Fitting a nanobody to the helices and tail of a copper-binding protein

The site considered here asks a binder to handle several kinds of chemistry at once. It lies on a four-helix bundle copper-binding protein from Halobacillus, where tyrosines and aliphatic side chains sit among glutamates, next to an extended tail rich in lysine. A partner has to cover the nonpolar surface without stranding the charges or backbone groups around it. Nothing here rests on a binding measurement; every structure and every effect is a prediction.

The target sequence is MANKSKDILLKKSNLLKECGDAYRYAVEVISKDSPTAEVICRSSAEICQNCAEECVDLESASSSKDPTYDMCLEYASLCEELLNYVHVTDKVKIEKTM

The starting nanobody is QVKLQQSGGGLVQPGGSLRLSCAASESVSSLSRRGWYRQAPGNQRELVATILPGELLAYADSVKGRFTISRDNAKNTVYLQMNNLEPGDTAVYYCNLRVYRPRSGKIDYWGQGTQVTVSS

This is the structural model for those sequences.
Amino acid sequence: MANKSKDILLKKSNLLKECGDAYRYAVEVISKDSPTAEVICRSSAEICQNCAEECVDLESASSSKDPTYDMCLEYASLCEELLNYVHVTDKVKIEKTM
Amino acid sequence: QVKLQQSGGGLVQPGGSLRLSCAASESVSSLSRRGWYRQAPGNQRELVATILPGELLAYADSVKGRFTISRDNAKNTVYLQMNNLEPGDTAVYYCNLRVYRPRSGKIDYWGQGTQVTVSS
């Protein structure tokens, strides 16, 4: 029981890290005005949605209170928000700081 | 419910500087967007500057190089440093906090607004 719970928490942590990585990559391609930025943003959103679904599978039971699932979906929403920053007009300038 | 308290603003001569502050009443999600918008009489509210997770900054072209958005997470505060102010910068400035929810949802919180007037 304790080992199973710890294993699930580790897997969820890795799924959330994948969402963060997908989001950061999307930010990078937008900041460089890459011609592939729209595809990358949509793919990153899809990756985050898939990570959320994997969280459900790991629980083996439905739960409305899964912080990791919620954060994966929040990352998906952020990736979709990034579409508003792809190839913006001459009225908006984009930059990224470290 | 998060409350946004703005400070700064006022009357300044062309070429002058101002710093706006916007403090959130409680800690906010690291997955939030913070920003500044402005509205001059007779105009629609327009973007001035935003900062998204991952330090992605967006500036209106008209303020790029003159304005700098920044934040201090320990104080739950976002700042707008406004340099080389011009009469066209005259407006009510609003800070914004956007938090994201599952299924592409979002919630916007707005500060009360502060007047910035650039006039000789």

Residues are numbered sequentially along each chain, not by an antibody scheme. At the outset, the nanobody's CDR2 and adjoining framework pair with the target's tail, from K91 to T97, while CDR1 and CDR3 meet the helix bearing the target's L78 and E81. All swaps are in the nanobody, and each mutant is made from, and compared with, the current lead, initially the starting design.

The first mutant combines P53→V and L57→K in CDR2. P53 rests against the target's Y23 and L78 and hydrogen-bonds to Y23 through its backbone, while L57 pairs backbone to backbone with the target's E95. The result is a large predicted loss. No reliable complex emerges, so the contacts cannot say which swap is responsible.

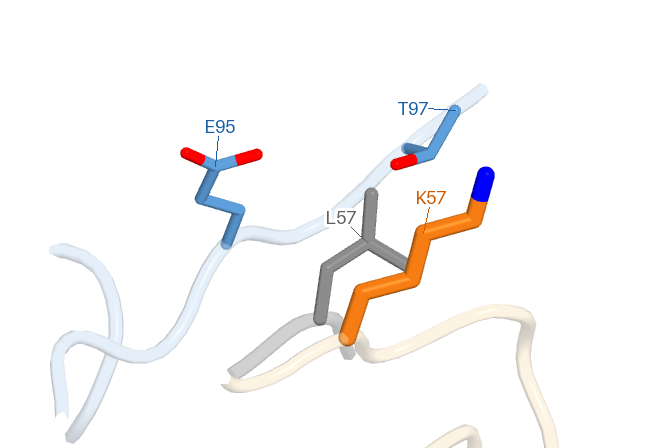
L57→K near the target's E95 and T97, with the old side chain gray, the new one orange and target residues blue. In every panel, a dashed line is a polar contact in that particular model; the text counts only contacts that most of the models share.

P53→S is next joined to Y100→R, which replaces a CDR3 ring lying across the target's S77, L78 and E81. Predicted binding is greatly reduced, again without a trustworthy placement. Both swaps put polar groups where rings covered the target's L78, which may be the difficulty.

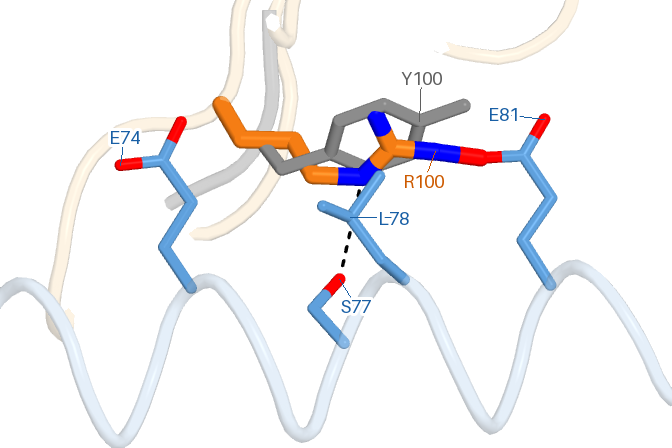
Y100→R with the target's E74, S77, L78 and E81.

G54→D adds a side chain at a CDR2 position that only grazes the target's V27 and K96. This brings a predicted gain, and the mutant becomes the current lead. The aspartate lies against the target's R24 and K96, forming a salt bridge and a backbone hydrogen bond with the lysine. An acid between two basic residues is a plausible source of the improvement.

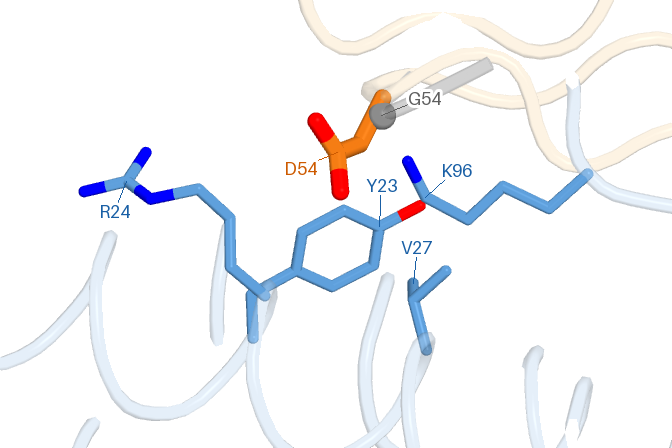
G54→D among the target's Y23, R24, V27 and K96.

R33→A removes a CDR1 salt bridge to the target's E81, and the accompanying A58→V enlarges a CDR2 residue touching the target's Y85. Predicted binding is improved, and both swaps are carried forward. A33 makes no lasting contact, but V58 reaches the target's V92 and I94 as well as Y85, and the nanobody's Y100 gains a hydrogen bond to E81. Fuller nonpolar packing may outweigh the lost bridge, although neither swap is tested alone.

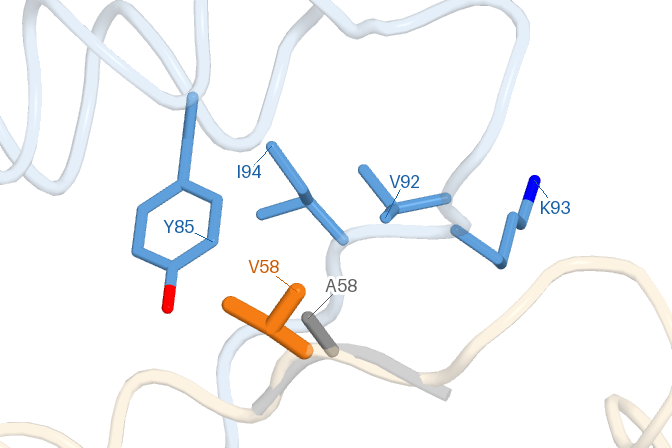
A58→V with the target's Y85, V92, K93 and I94.

In the mutant carrying L31→Q and R101→M, the CDR1 leucine had contacted the target's M71, Y75 and L78, and the CDR3 arginine had made a backbone hydrogen bond to the target's S77. A predicted loss follows. M101 keeps that bond, whereas Q31 retains Y75 and L78 but loses M71. A polar amide probably suits this oily patch less well, though the methionine may share the blame.

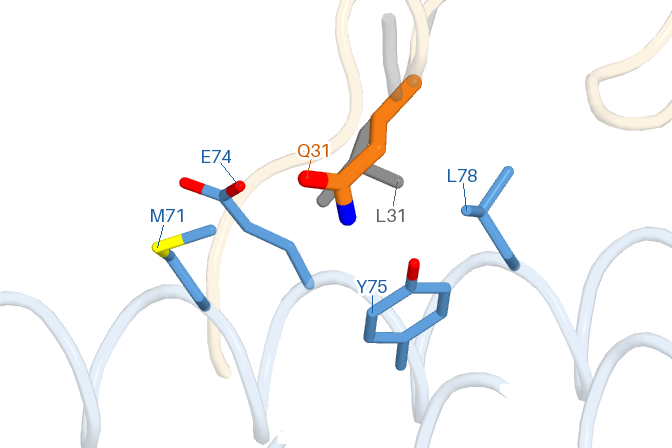
L31→Q beside the target's M71, E74, Y75 and L78.

Y59→W and Y100→T alter two tyrosines, the first paired with the target's K93 backbone and touching E95, the second spanning the target's S77, L78 and E81. Together they reduce predicted binding. W59 preserves the pairing but leaves E95. T100 touches the target's E74 and bonds to S77, yet misses L78 and E81, and the backbone bonds from the nanobody's R101 and S104 to S77 disappear. Threonine may be too short to hold the loop in place.

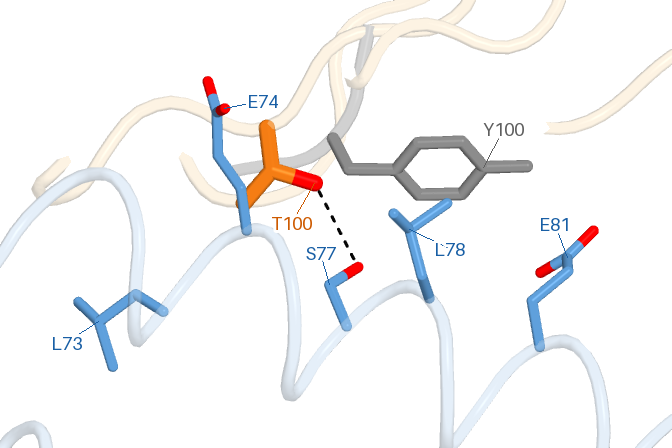
Y100→T with the target's L73, E74, S77, L78 and E81.

P53→A trims the proline at the target's Y23 and L78, while E55→G strips the side chain from a residue paired with the target's T97 backbone. The predicted loss is large. Alanine keeps the proline's contacts, but G55 now pairs with the target's I94, and the nanobody's D54 trades K96 for a salt bridge to the target's K93. Two swaps that loosen the backbone appear to let CDR2 slip along the tail.

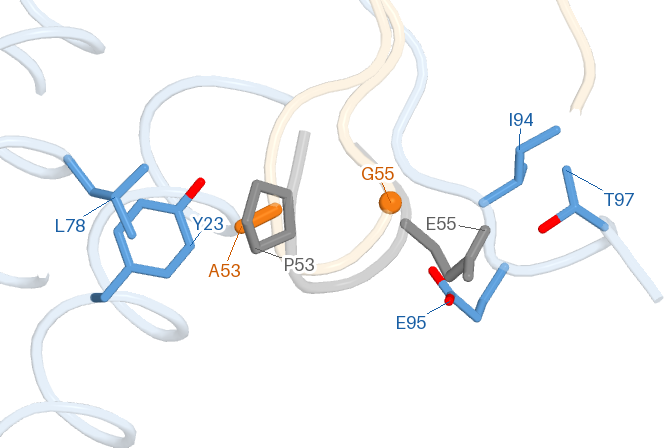
P53→A and E55→G with the target's Y23, L78, I94, E95 and T97.

L57→V shortens a side chain that touches the target's E95 and T97. Predicted binding is essentially unchanged, and the leucine stays. Valine keeps the backbone bond to E95 and the contact with T97, suggesting that the main chain does most of the work here.

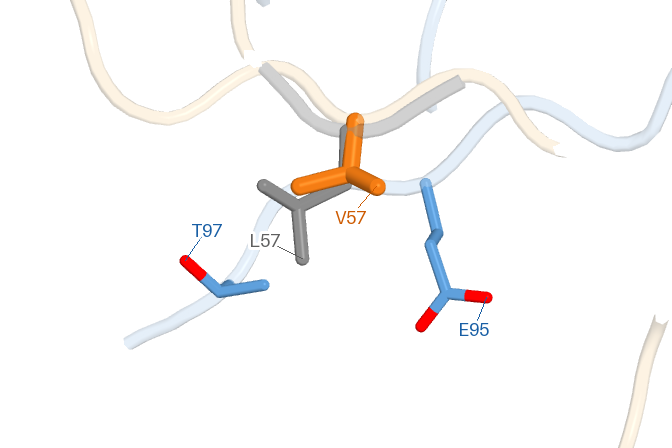
L57→V beside the target's E95 and T97.

Another mutant pairs L31→I, at the target's M71, Y75 and L78, with E55→G, at the backbone link to the target's T97. Here predicted binding is reduced. I31 exchanges L78 for the target's E74, G55 loses its pairing, and the nanobody's D54 releases K96. Both mutants containing G55 thus lose the same salt bridge, which hints that glycine unsettles the turn, although the isoleucine may also contribute.

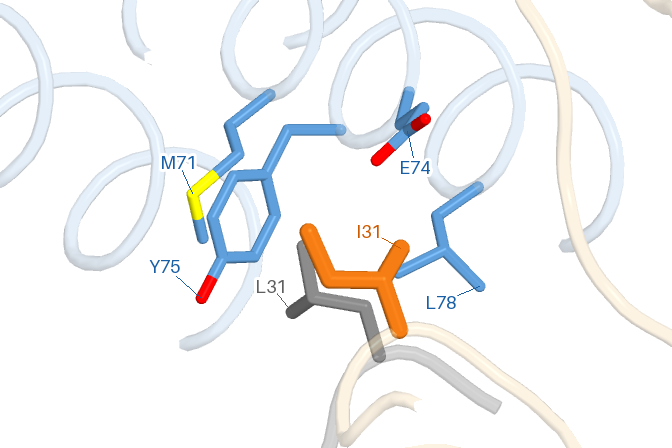
L31→I with the target's M71, E74, Y75 and L78.

Y100→R returns alongside R103→L, replacing the ring over the target's S77, L78 and E81 and an arginine that only brushes the target's Y69, L73 and S77. The pair gives a predicted loss. R100 lies toward the target's L73, E74 and S77, away from L78 and E81, and L103 finds no stable partner. As with threonine, two neighbouring backbone bonds to S77 vanish, consistent with the tyrosine positioning CDR3.

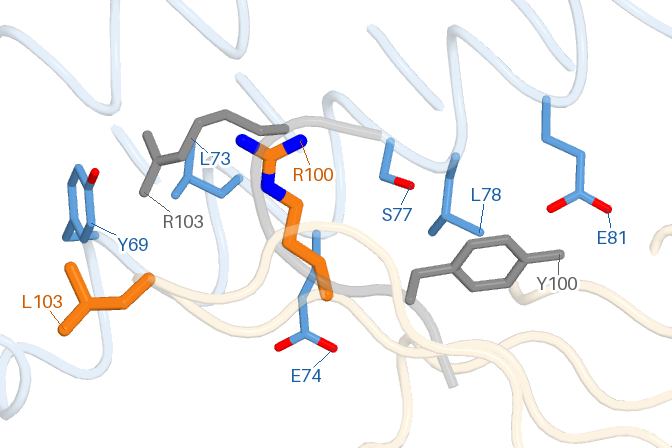
Y100→R and R103→L with the target's Y69, L73, E74, S77, L78 and E81.

L56→D replaces a CDR2 leucine nestled among the target's V27, I30 and I94, and Y100→F removes the hydroxyl from the tyrosine bonded to the target's E81. Predicted binding is sharply reduced, and no dependable complex is found. Burying a carboxylate among aliphatic side chains seems the likelier cause, but the missing hydroxyl cannot be cleared.

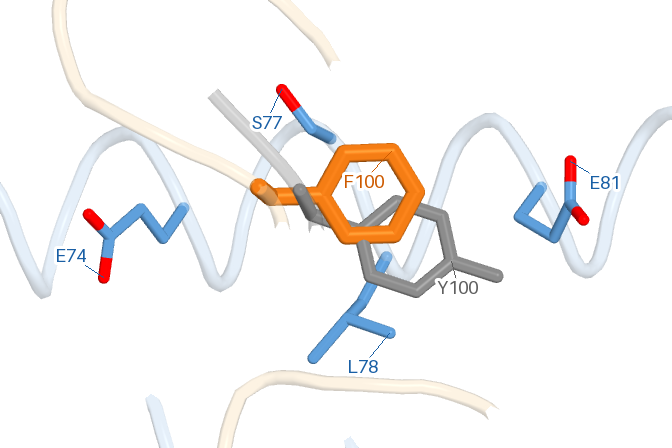
Y100→F, with the mutant laid onto the earlier design's pose, near the target's E74, S77, L78 and E81.

With L57→S, the leucine against the target's E95 and T97 gives way to a small polar residue. There is no appreciable predicted gain or loss, and the current lead stands. Serine gives up the side-chain packing but retains the backbone bond to E95, strengthening the inference drawn from valine.

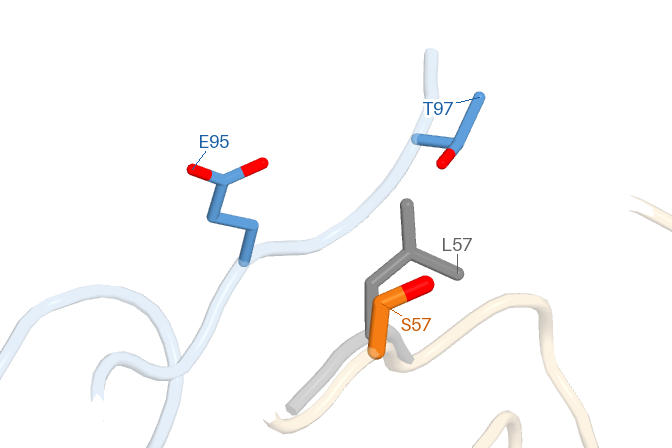
L57→S beside the target's E95 and T97.

P53→V is now made alone, at the contact with the target's Y23 and L78. It is enough to cause a large predicted loss. Valine scarcely reaches Y23, and the neighbouring D54 loses its hold on the target's R24 and K96. The proline therefore seems to shape the turn as well as supply surface. This swap could also account for the first mutant's result, leaving L57→K unjudged.

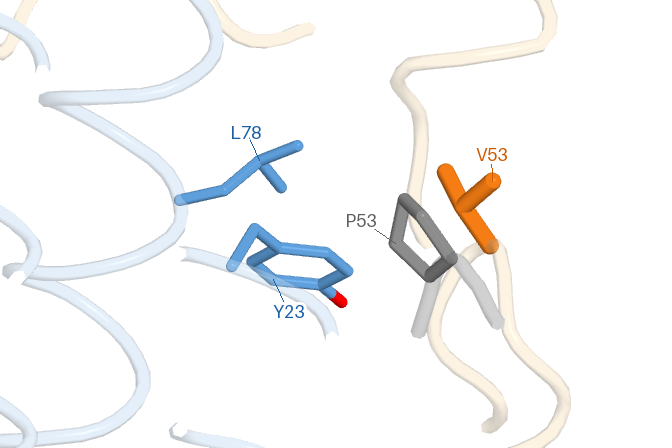
P53→V with the target's Y23 and L78.

E55→D shortens the acid whose backbone pairs with the target's T97. Predicted binding stays about level, and the swap is not kept. The pairing survives, so side-chain length appears to matter little when, unlike with glycine, the backbone keeps its course.

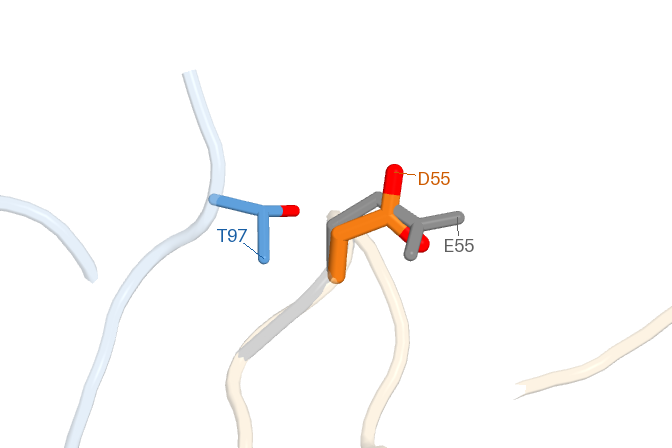
E55→D next to the target's T97.

P53→R puts a long cation in place of the ring against the target's Y23 and L78. A large predicted loss results. The arginine touches Y23 and hydrogen-bonds to the target's Y75, but it abandons L78 and approaches the like charge of the target's R24. The nanobody's L31 also loses Y75. Repulsion and crowding probably add to the cost of removing proline.

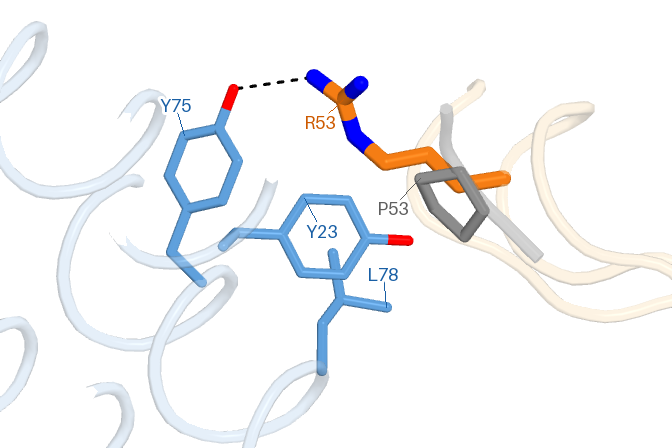
P53→R among the target's Y23, Y75 and L78.

P53→A and Y100→P together change two residues that contact the target's L78, one also bonded to its Y23 and the other to its E81. Predicted binding is much reduced. A53 still touches Y23 and L78 but lacks the hydrogen bond, and P100 reaches only the target's E74. Lost coverage of the helix and altered loop shapes could both contribute.

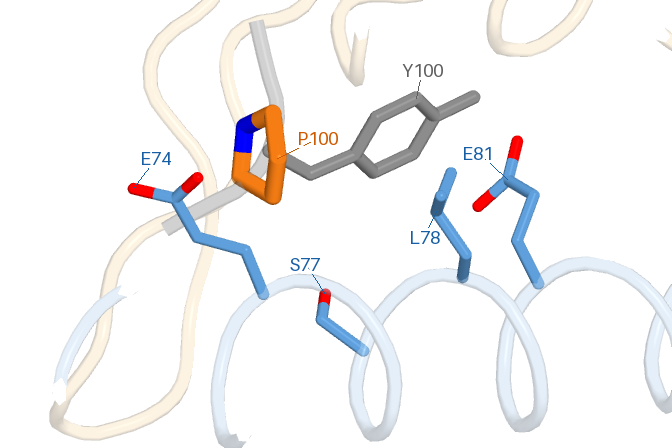
Y100→P with the target's E74, S77, L78 and E81.

P102→G and R103→Q change the tip of CDR3, where the proline touches the target's L73 and the arginine skims its Y69, L73 and S77. The outcome is a predicted gain, and this mutant becomes the current lead. Both new residues make only glancing contact, while the distant D54 picks up the target's V27. The contacts do not really explain the gain, and neither swap can be credited separately.

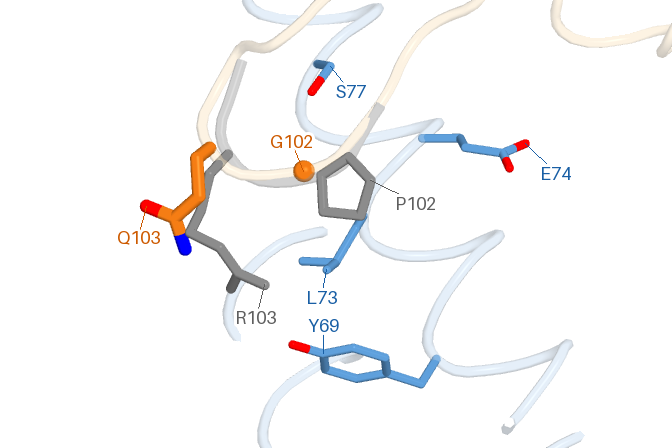
P102→G and R103→Q near the target's Y69, L73, E74 and S77.

L56→I moves the branch point of the side chain among the target's V27, I30 and I94, and S104→I replaces a CDR3 serine whose backbone bonds to the target's S77. The mutant shows a large predicted loss. I56 keeps V27 and touches the target's K96 but leaves I30 and I94, I104 has no persistent contact, and the salt bridge from the nanobody's D54 breaks. The pocket may need leucine's shape, though the CDR3 swap confounds that reading.

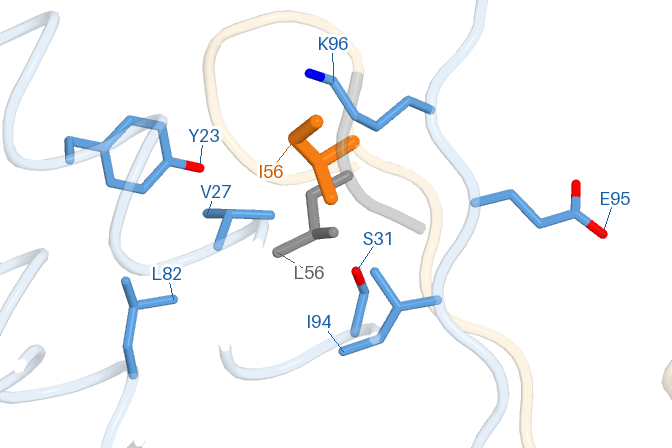
L56→I with the target's Y23, V27, S31, L82, I94, E95 and K96.

L31→V shortens the leucine now contacting the target's Y75 and L78, and I107→E adds a charge at a CDR3 position with no regular target contact. Predicted binding is severely reduced, with no credible placement of the nanobody. Valine may fall short of the helix, or glutamate may disturb the loop near an acidic surface, but there are no contacts to decide between them.

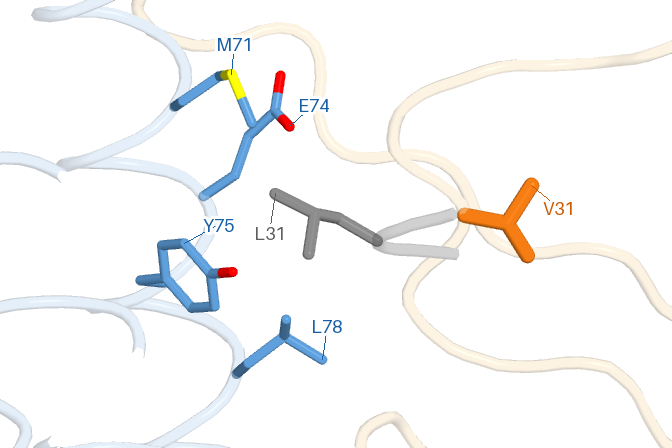
L31→V, with the mutant laid onto the earlier design's pose, near the target's M71, E74, Y75 and L78.

The best design overall therefore carries R33→A, G54→D, A58→V, P102→G and R103→Q. It represents a large predicted gain over the start, and its interface is modelled with confidence.

Its sequence is QVKLQQSGGGLVQPGGSLRLSCAASESVSSLSARGWYRQAPGNQRELVATILPDELLVYADSVKGRFTISRDNAKNTVYLQMNNLEPGDTAVYYCNLRVYRGQSGKIDYWGQGTQVTVSS

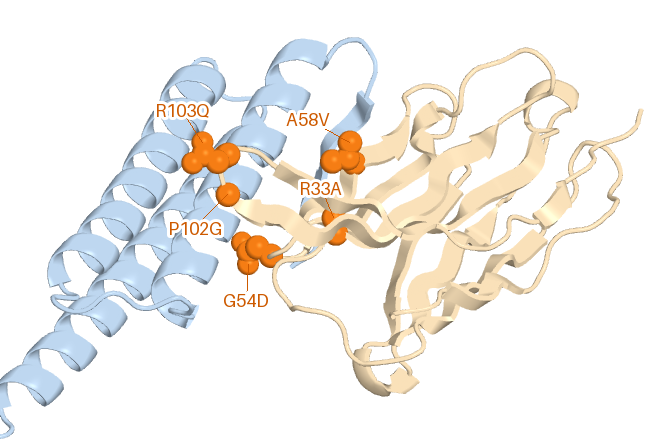
The final complex, with the target pale blue, the nanobody pale orange and the side chains that differ from the start shown as orange spheres.

The predictions favor a binder that pairs its backbone with the target's tail, here through positions 55, 57, 59 and 61, with D61 and K64 adding salt bridges to the target's K93 and E95. Position 57 tolerates smaller side chains and position 55 either acid, but glycine at 55 is suspect. The clearest preferences are for proline at 53, against the target's Y23 and L78, and aspartate at 54, between the target's R24 and K96. Beside them, the favored design places leucine at 56 against the target's V27, I30 and I94, and valine at 58 against its Y85, V92 and I94.

On the helix, the predictions favor leucine at 31 and tyrosine at 100 covering the target's L78, although that evidence comes entirely from paired swaps. The target's E81 is met by the nanobody's Y100, R98 and K106, its S77 by the CDR3 backbone, and the loop tip needs little contact. The changes to avoid are those that replace the proline at 53, put charged or polar groups into the nonpolar patches, or pull CDR2 out of register with the tail.